The target was a plasmid stabilization protein from Hyphomicrobiales, and the binder was an 80-residue minibinder. The structures and outcomes described here were all computed: each effect was judged by comparing a model's predictions for two designs, and nothing was measured.

Target sequence: MPARVLFSGAARNDLNDIFDWIAAHAGPDRAIAYVRRIERQCLDLQSFPERGTRRDDVRPGLRTIGFERRVTIAFTVRDGAVVVLRILYAGRSLDQAFL

Starting design: PKERFREILRPLEPIQKQLEAELSAAAVAVDEDDDDRLYELTPPDMILTDALFIVQFLIRRYREYLADDDDDDRRRRRRR

Structure prediction before any mutation:
């Protein structure tokens, strides 16, 4: 069975912030399309949860992947599930996100 | 057209509350400390999440419009 993909509350808030910014600048249709692509990328982690770059220097067990050169998806694997902890847009600091 | 806009947006608050309730009911407790809830990402939950984002965006714009009217009204009263 494929691993579950879970969002933290912080990751949901991050995604909402991305939606709000794009919706204000380019309209809600484009914002939803972009958010949907991010969500699909997160779901793809089910198949290969050990992909991405290890960032144990930031938090033990942390991994990151990039999406469209604008988004960093920060996640960990816990109890057979992928837990997306943060979704950082436009070069936001990974270190500050986990302080 | 302000009155029409308000009429279209008026039912959005109960829709937001219903969407929040449905997504919250699907939430999974993170651990025994219960500091963070985890929200499973499934295709049905993605649709509900997308809908919630749009509804929240529209409600915020409506509230900002009303707040601007309040600020203008306060400035007029002070100048009198």
């Amino acid at each position: 069975m494929p691993a579950r993909v879970l969002f933290s509350g912080a990751a949901r808030n991050d995604l909402n912030d991305i939606f709000d910014w794009i919706a204000a600048h380019a309209g809600p249709d484009r914002a939803i399309a972009y958010v949907r692509r991010i969500e699909r990328q997160c779901l793809d982690l089910q198949s290969f949860p050990e992909r991405g770059t290890r960032r144990d220097d930031v938090r033990p067990g942390l991994r990151t992947i990039g999406f469209e050169r604008r988004v960093t998806i920060a996640f960990t694997v816990r109890d057979g599930a992928v837990v997306v902890l943060r979704i950082l847009y436009a070069g936001r600091s990974l270190d500050q996100a986990f302080l | 057209p302000k009155e029409r806009f308000r009429e279209i947006l008026r039912p959005l608050e109960p829709i937001q509350k219903q969407l929040e309730a449905e997504l919250s009911a699907a939430a999974v407790a993170v651990d025994e400390d219960d500091d963070d809830r985890l929200y499973e990402l499934t295709p049905p939950d993605m649709i509900l999440t997308d809908a919630l984002f749009i509804v929240q965006f529209l409600i915020r714009r409506y509230r900002e419009y009303l707040a601007d009217d309040d600020d203008d009204d306060r400035r007029r009263r002070r100048r009198r």

The starting design met the target along two surfaces. Its short strand, with L38, Y39 and E40, ran beside the target strand holding R4 to S8, and Y39 and the loop residue L41 paired backbone to backbone with the target's F7 and V5. Its second helix lay against the target's helices. There F53, I54 and F57 packed around the target's F19, M46 reached the target's E39 and L43, and Q56 hydrogen-bonded to the target's N16. Charge contributed too: the binder's R60 formed a salt bridge with the target's D20, and D50 formed one with the target's R36 while sitting close to the like-charged E39. This design was the first baseline.

### Candidate 1: Y39→H

The first substitution replaced the strand tyrosine Y39 with histidine. All told, the Y39→H variant was predicted to bind the target more weakly, so the starting design remained the baseline. Y39 had paired with the backbone of the target's F7 and packed on F7, S8 and R12. The histidine was not placed reliably in the model, so its contacts could not be compared. A plausible reason for the loss is that histidine is smaller and more polar than tyrosine, and so covers this surface less well.

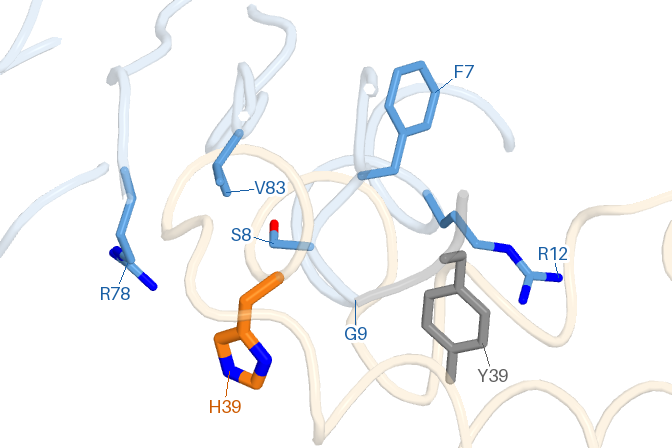
Close-up of Y39→H laid onto the earlier design's pose, with the old side chain in gray, the new one in orange, and target residues including F7, S8 and R12 in blue. Only one of the repeated predictions is pictured each time, with dashes for its possible hydrogen bonds; the text counts only contacts that most of the models share.

### Candidate 2: F57→V

The next substitution was at F57, on the second helix, where valine replaced phenylalanine. If F57→V were made, binding to the target would probably be compromised, according to the prediction, and the baseline was unchanged. F57 had packed on the target's F19 and A23, a nonpolar patch. Valine was not modelled in a dependable position. It is nonpolar as well, so the likelier problem is size: its short side chain probably fills less of the space beside F19.

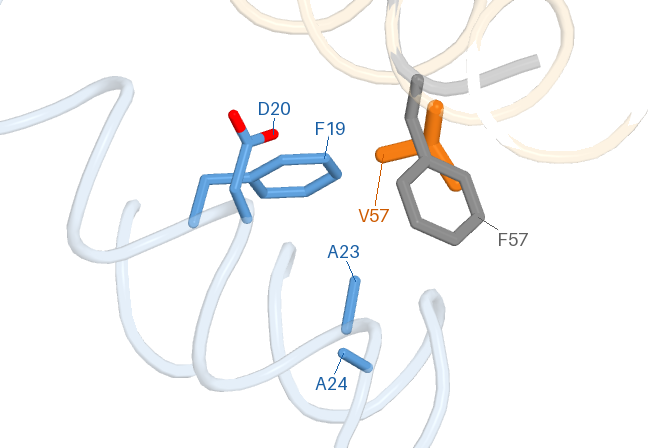
Close-up of F57→V, with the target's F19, D20, A23 and A24.

### Candidate 3: R60→N

Further along the same helix, asparagine replaced R60. The R60→N change was predicted to hurt binding, and the starting design was kept. R60 had formed a salt bridge with the target's D20. Asparagine carries no charge, so it could not have kept that salt bridge, and this probably accounts for the weaker prediction. The model gave no trustworthy placement for the new side chain, so any replacement contact is unknown.

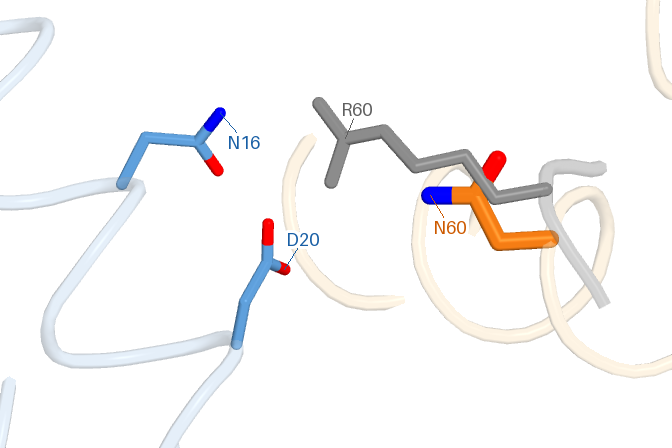
Close-up of R60→N, with the target's N16 and D20.

### Candidate 4: Y39→P

This candidate returned to the strand position Y39 and introduced proline. All told, the Y39→P variant was predicted to bind the target more weakly, and the baseline stood. The tyrosine's backbone pairing with the target's F7, and its packing on F7, S8 and R12, were again the contacts at stake. Proline's ring is part of its backbone and generally suits a strand poorly, so the pairing was probably disturbed. The variant's own pose was too uncertain to confirm this.

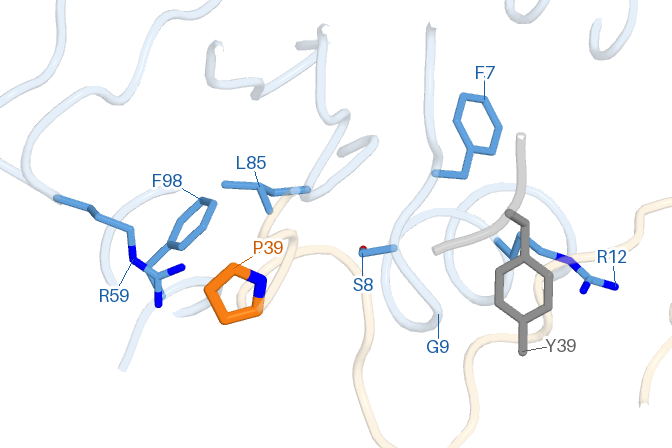
Close-up of Y39→P laid onto the earlier design's pose, with target residues including F7, S8, G9 and R12.

### Candidate 5: Q56→S

On the second helix, serine replaced Q56. If Q56→S were made, binding would probably be untouched, by the model's estimate, and the baseline was retained. Q56 had hydrogen-bonded to the target's N16, whereas the shorter serine held no lasting contact with the target. The prediction therefore suggests that this single polar contact contributed little to the starting design.

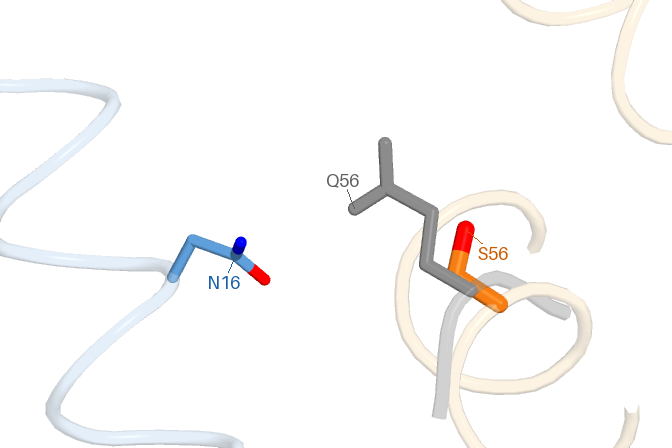
Close-up of Q56→S, with the target's N16.

### Candidate 6: L41→M

L41 sat in the loop just after the binder's strand, and here it became methionine. The L41→M change was predicted to help binding, by a large margin, and the variant became the new baseline. The backbone pairing with the target's V5 survived. The side chain's packing, which had covered V5, F7, E39 and L43, narrowed to F7, so its own contacts do not explain the gain. Improvements appeared elsewhere: the binder's D31 formed a salt bridge with the target's R78, and the side chain of D36 hydrogen-bonded to the backbone of G9. These opposite-charge and polar contacts may account for the result, though why they followed from this substitution is unclear.

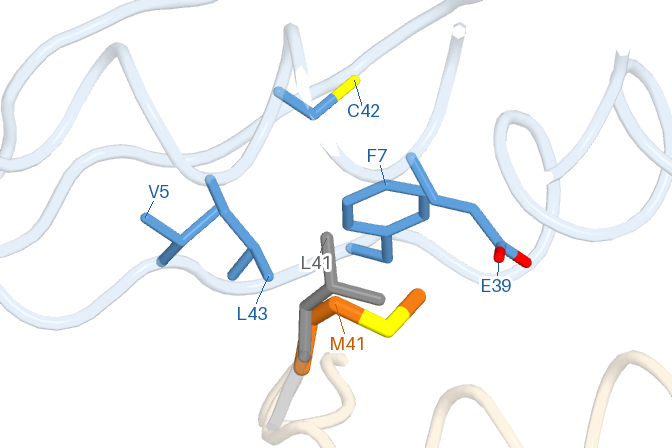
Close-up of L41→M, with the target's V5, F7, E39, C42 and L43.

### Candidate 7: D50→H

With M41 in place, the next substitution exchanged D50, on the second helix, for histidine. All told, the D50→H variant was predicted to bind the target more strongly, and it became the baseline. D50 had packed on the target's I32 and formed a salt bridge with R36, but its negative charge also lay close to that of E39. H50 gave up the salt bridge, packed on I32, R36 and E39, and hydrogen-bonded to E39. Replacing a repulsive neighbor with a hydrogen-bonding one probably outweighed the lost salt bridge, and also the loss of F53's packing on the target's V35.

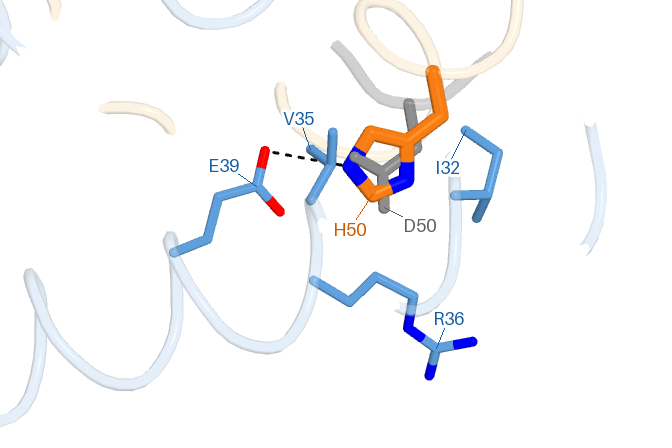
Close-up of D50→H, with the target's I32, V35, R36 and E39.

### Candidate 8: L23→V

L23 lay on the binder's first helix, and valine took its place. If L23→V were made, binding would probably be compromised, the model indicated, so the design with M41 and H50 stayed as the baseline. The backbone of L23 had hydrogen-bonded to the target's R12. V23 packed on R12 instead, without that bond. Elsewhere, D36 lost a hydrogen bond to the backbone of A10, and M46 lost its packing on L43. The lost polar contacts may explain the decline, but the contacts do not show why so mild a substitution caused them.

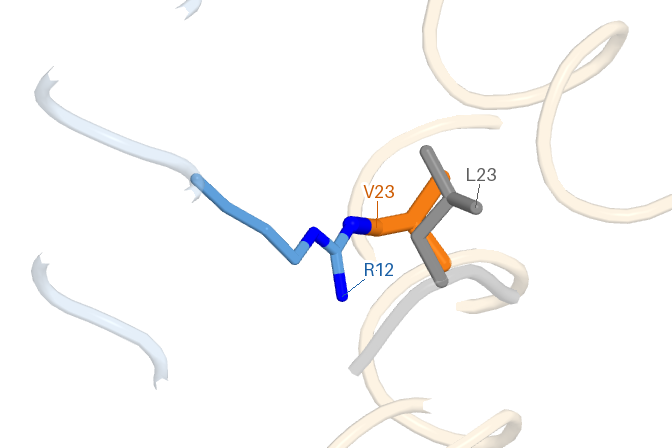
Close-up of L23→V, with the target's R12.

### Candidate 9: D45→F

Near the start of the second helix, phenylalanine replaced D45. The D45→F change was predicted to help binding, and this variant became the baseline. D45 had made no lasting contact with the target, whereas F45 packed on F7 and R12. M41 also regained packing on V5 and added C42. Against this, L38 lost its contact with L6, and Y39 lost its contacts with G9 and R12. The likeliest reason for the net gain is that a large aromatic side chain turned an idle position into nonpolar contact with F7.

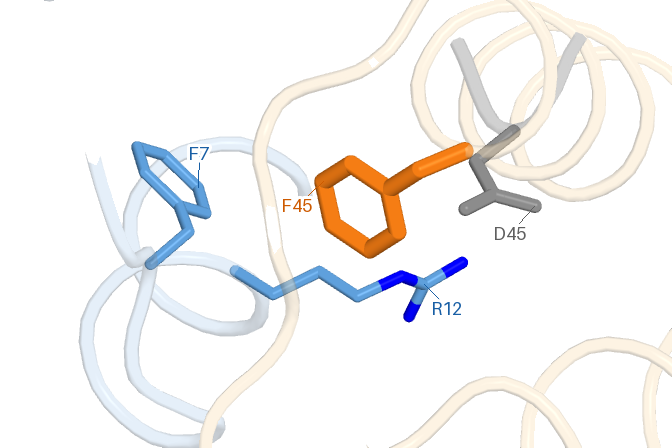
Close-up of D45→F, with the target's F7 and R12.

### Candidate 10: M41→L

This candidate put the original leucine back at loop position 41, now alongside H50 and F45. All told, the M41→L variant was predicted to bind the target no differently, and M41 was kept. Both residues paired with the backbone of V5 and packed on V5, F7 and L43. Leucine lost the contacts with E39 and C42, and a few contacts to F7 and R12 disappeared elsewhere. The two side chains are both nonpolar and similar in size, which may be why they were interchangeable here. The large advantage methionine had shown earlier evidently depended on the rest of the design.

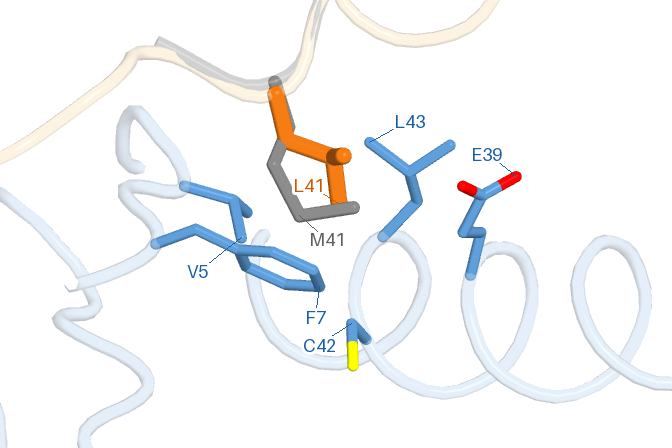
Close-up of M41→L, with the target's V5, F7, E39, C42 and L43.

### Candidate 11: R75→P

Toward the far end of the second helix, proline replaced R75. If R75→P were made, binding would probably be untouched, the prediction suggested, and the baseline did not change. Neither residue made a lasting contact with the target, which fits the lack of effect.

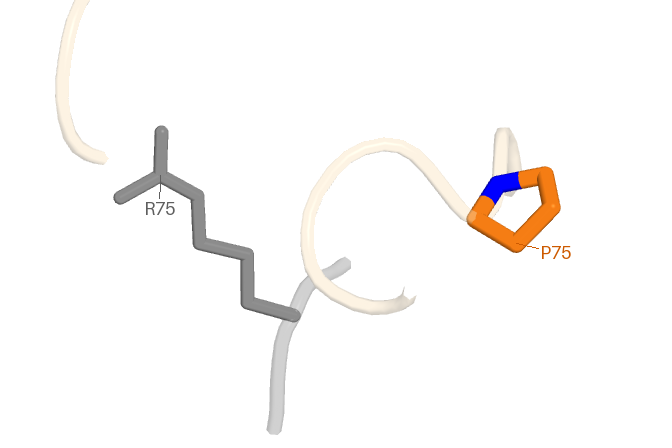
Close-up of R75→P, with the old binder laid onto the new pose and no target residue close enough to be drawn.

### Candidate 12: L38→I

On the strand, isoleucine replaced L38. The L38→I change was predicted to be neutral for binding, and L38 stayed. L38 had packed on the target's S8; I38 kept that contact and added L6. The two side chains are nonpolar and equal in size, so a similar result is unsurprising, and the extra contact brought no predicted benefit.

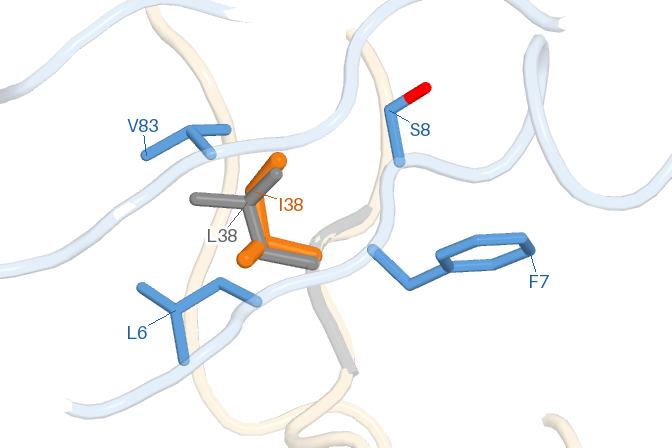
Close-up of L38→I, with the target's L6, F7, S8 and V83.

### Candidate 13: L23→R

The first-helix position L23 was tried again, this time with arginine. All told, the L23→R variant was predicted to bind the target much more weakly, and the baseline held. L23 had packed on the target's R12. R23 still did, but it brought a second positive charge close to that arginine, and repulsion between them is a probable cause. Salt bridges from D31 to R78 and from D34 to R59 also disappeared, as did D36's hydrogen bond to the backbone of G9.

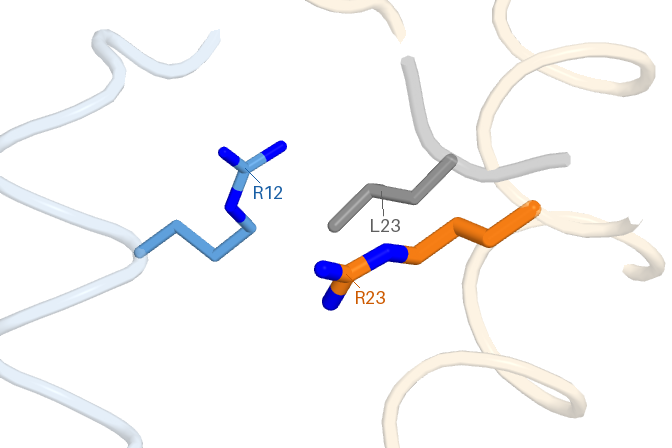
Close-up of L23→R, with the target's R12.

### Candidate 14: Y39→F

Phenylalanine now replaced the strand residue Y39. If Y39→F were made, binding would probably be untouched, in the model's view, and Y39 was retained. The backbone pairing with F7 persisted, while the packing on S8 was lost. Phenylalanine is essentially tyrosine without its hydroxyl group, so that group appears to matter little here.

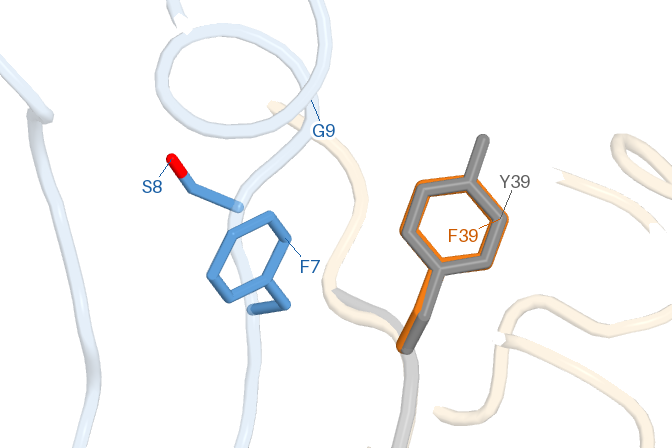
Close-up of Y39→F, with the target's F7, S8 and G9.

### Candidate 15: Y39→W

The same position then received tryptophan. The Y39→W change was predicted to be neutral for binding, and the baseline was unchanged. W39 kept both the backbone pairing with F7 and the packing on S8. The position seems to tolerate a larger aromatic side chain without rewarding it.

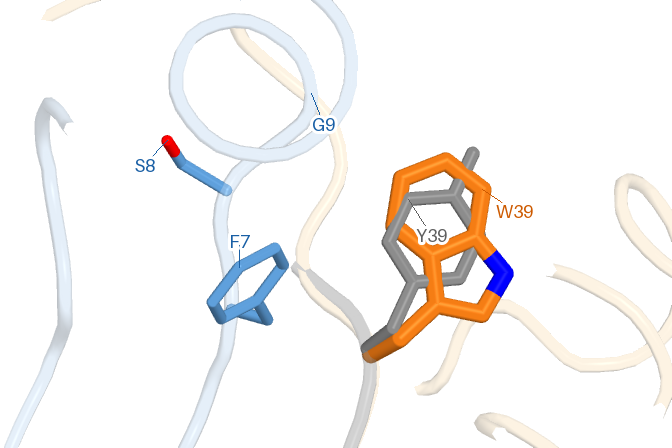
Close-up of Y39→W, with the target's F7, S8 and G9.

### Candidate 16: F57→L

Back on the second helix, leucine replaced F57. All told, the F57→L variant was predicted to bind the target no differently, and F57 was kept. F57 had packed on the target's F19, A23 and P28; L57 kept F19 and P28 but lost A23. Leucine is larger than valine, which had fared worse here in the starting design, and that extra bulk may be enough to hold the patch.

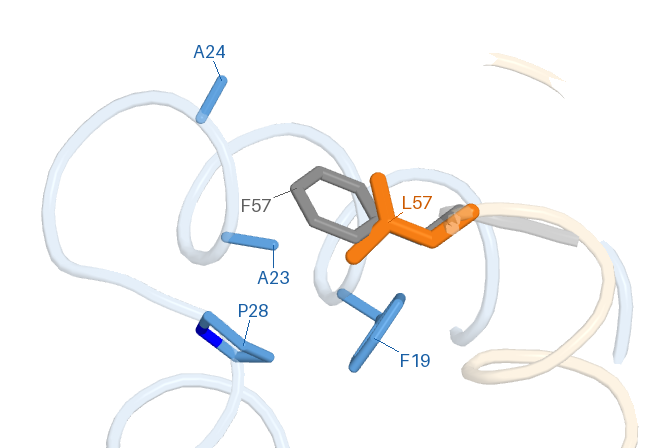
Close-up of F57→L, with the target's F19, A23, A24 and P28.

### The final design

The best design overall was the one from candidate 9, which carried L41→M, D50→H and D45→F. It was predicted to bind far better than the starting design.

Final design: PKERFREILRPLEPIQKQLEAELSAAAVAVDEDDDDRLYEMTPPFMILTHALFIVQFLIRRYREYLADDDDDDRRRRRRR

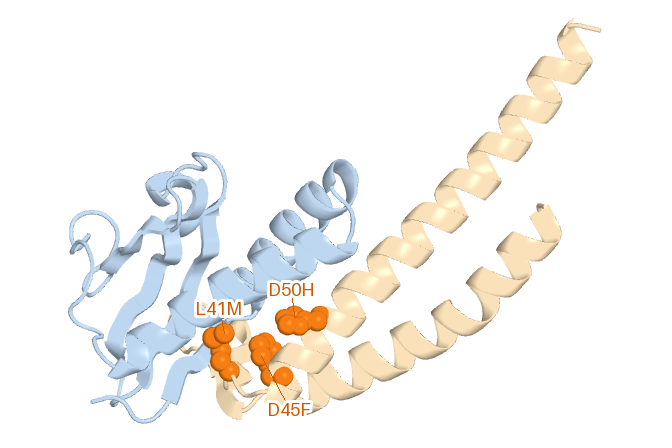
The whole final complex, with the target in pale blue, the binder in pale orange, and the side chains that differ from the start as orange spheres.

### What this target wants from a binder

The predictions favor a strand that pairs with the target's V5 to G9. At position 39 they favor a large aromatic residue: tyrosine, phenylalanine and tryptophan were equivalent, while histidine and proline fared worse. Leucine and isoleucine served equally at 38. Position 41 wants a medium-sized nonpolar side chain; methionine's advantage over leucine was large at first but absent in the later design.

On the second helix, the predictions favor phenylalanine at 45, against F7 and R12, and phenylalanine or leucine at 57, against F19, with valine best avoided. At 50, histidine did better than an aspartate facing E39. A positive charge at 60 suits D20, since asparagine there was worse. Positions 56 and 75 appear to tolerate change.

On the first helix, leucine at 23 is favored over valine, and especially over arginine, which crowds the positively charged R12. The acidic residues D31, D33 and D34 faced the target's R78 and R59 in the final model, and D36 reached the backbone of G9 and A10. None of these four was varied, so their individual value remains an inference, but keeping them seems prudent.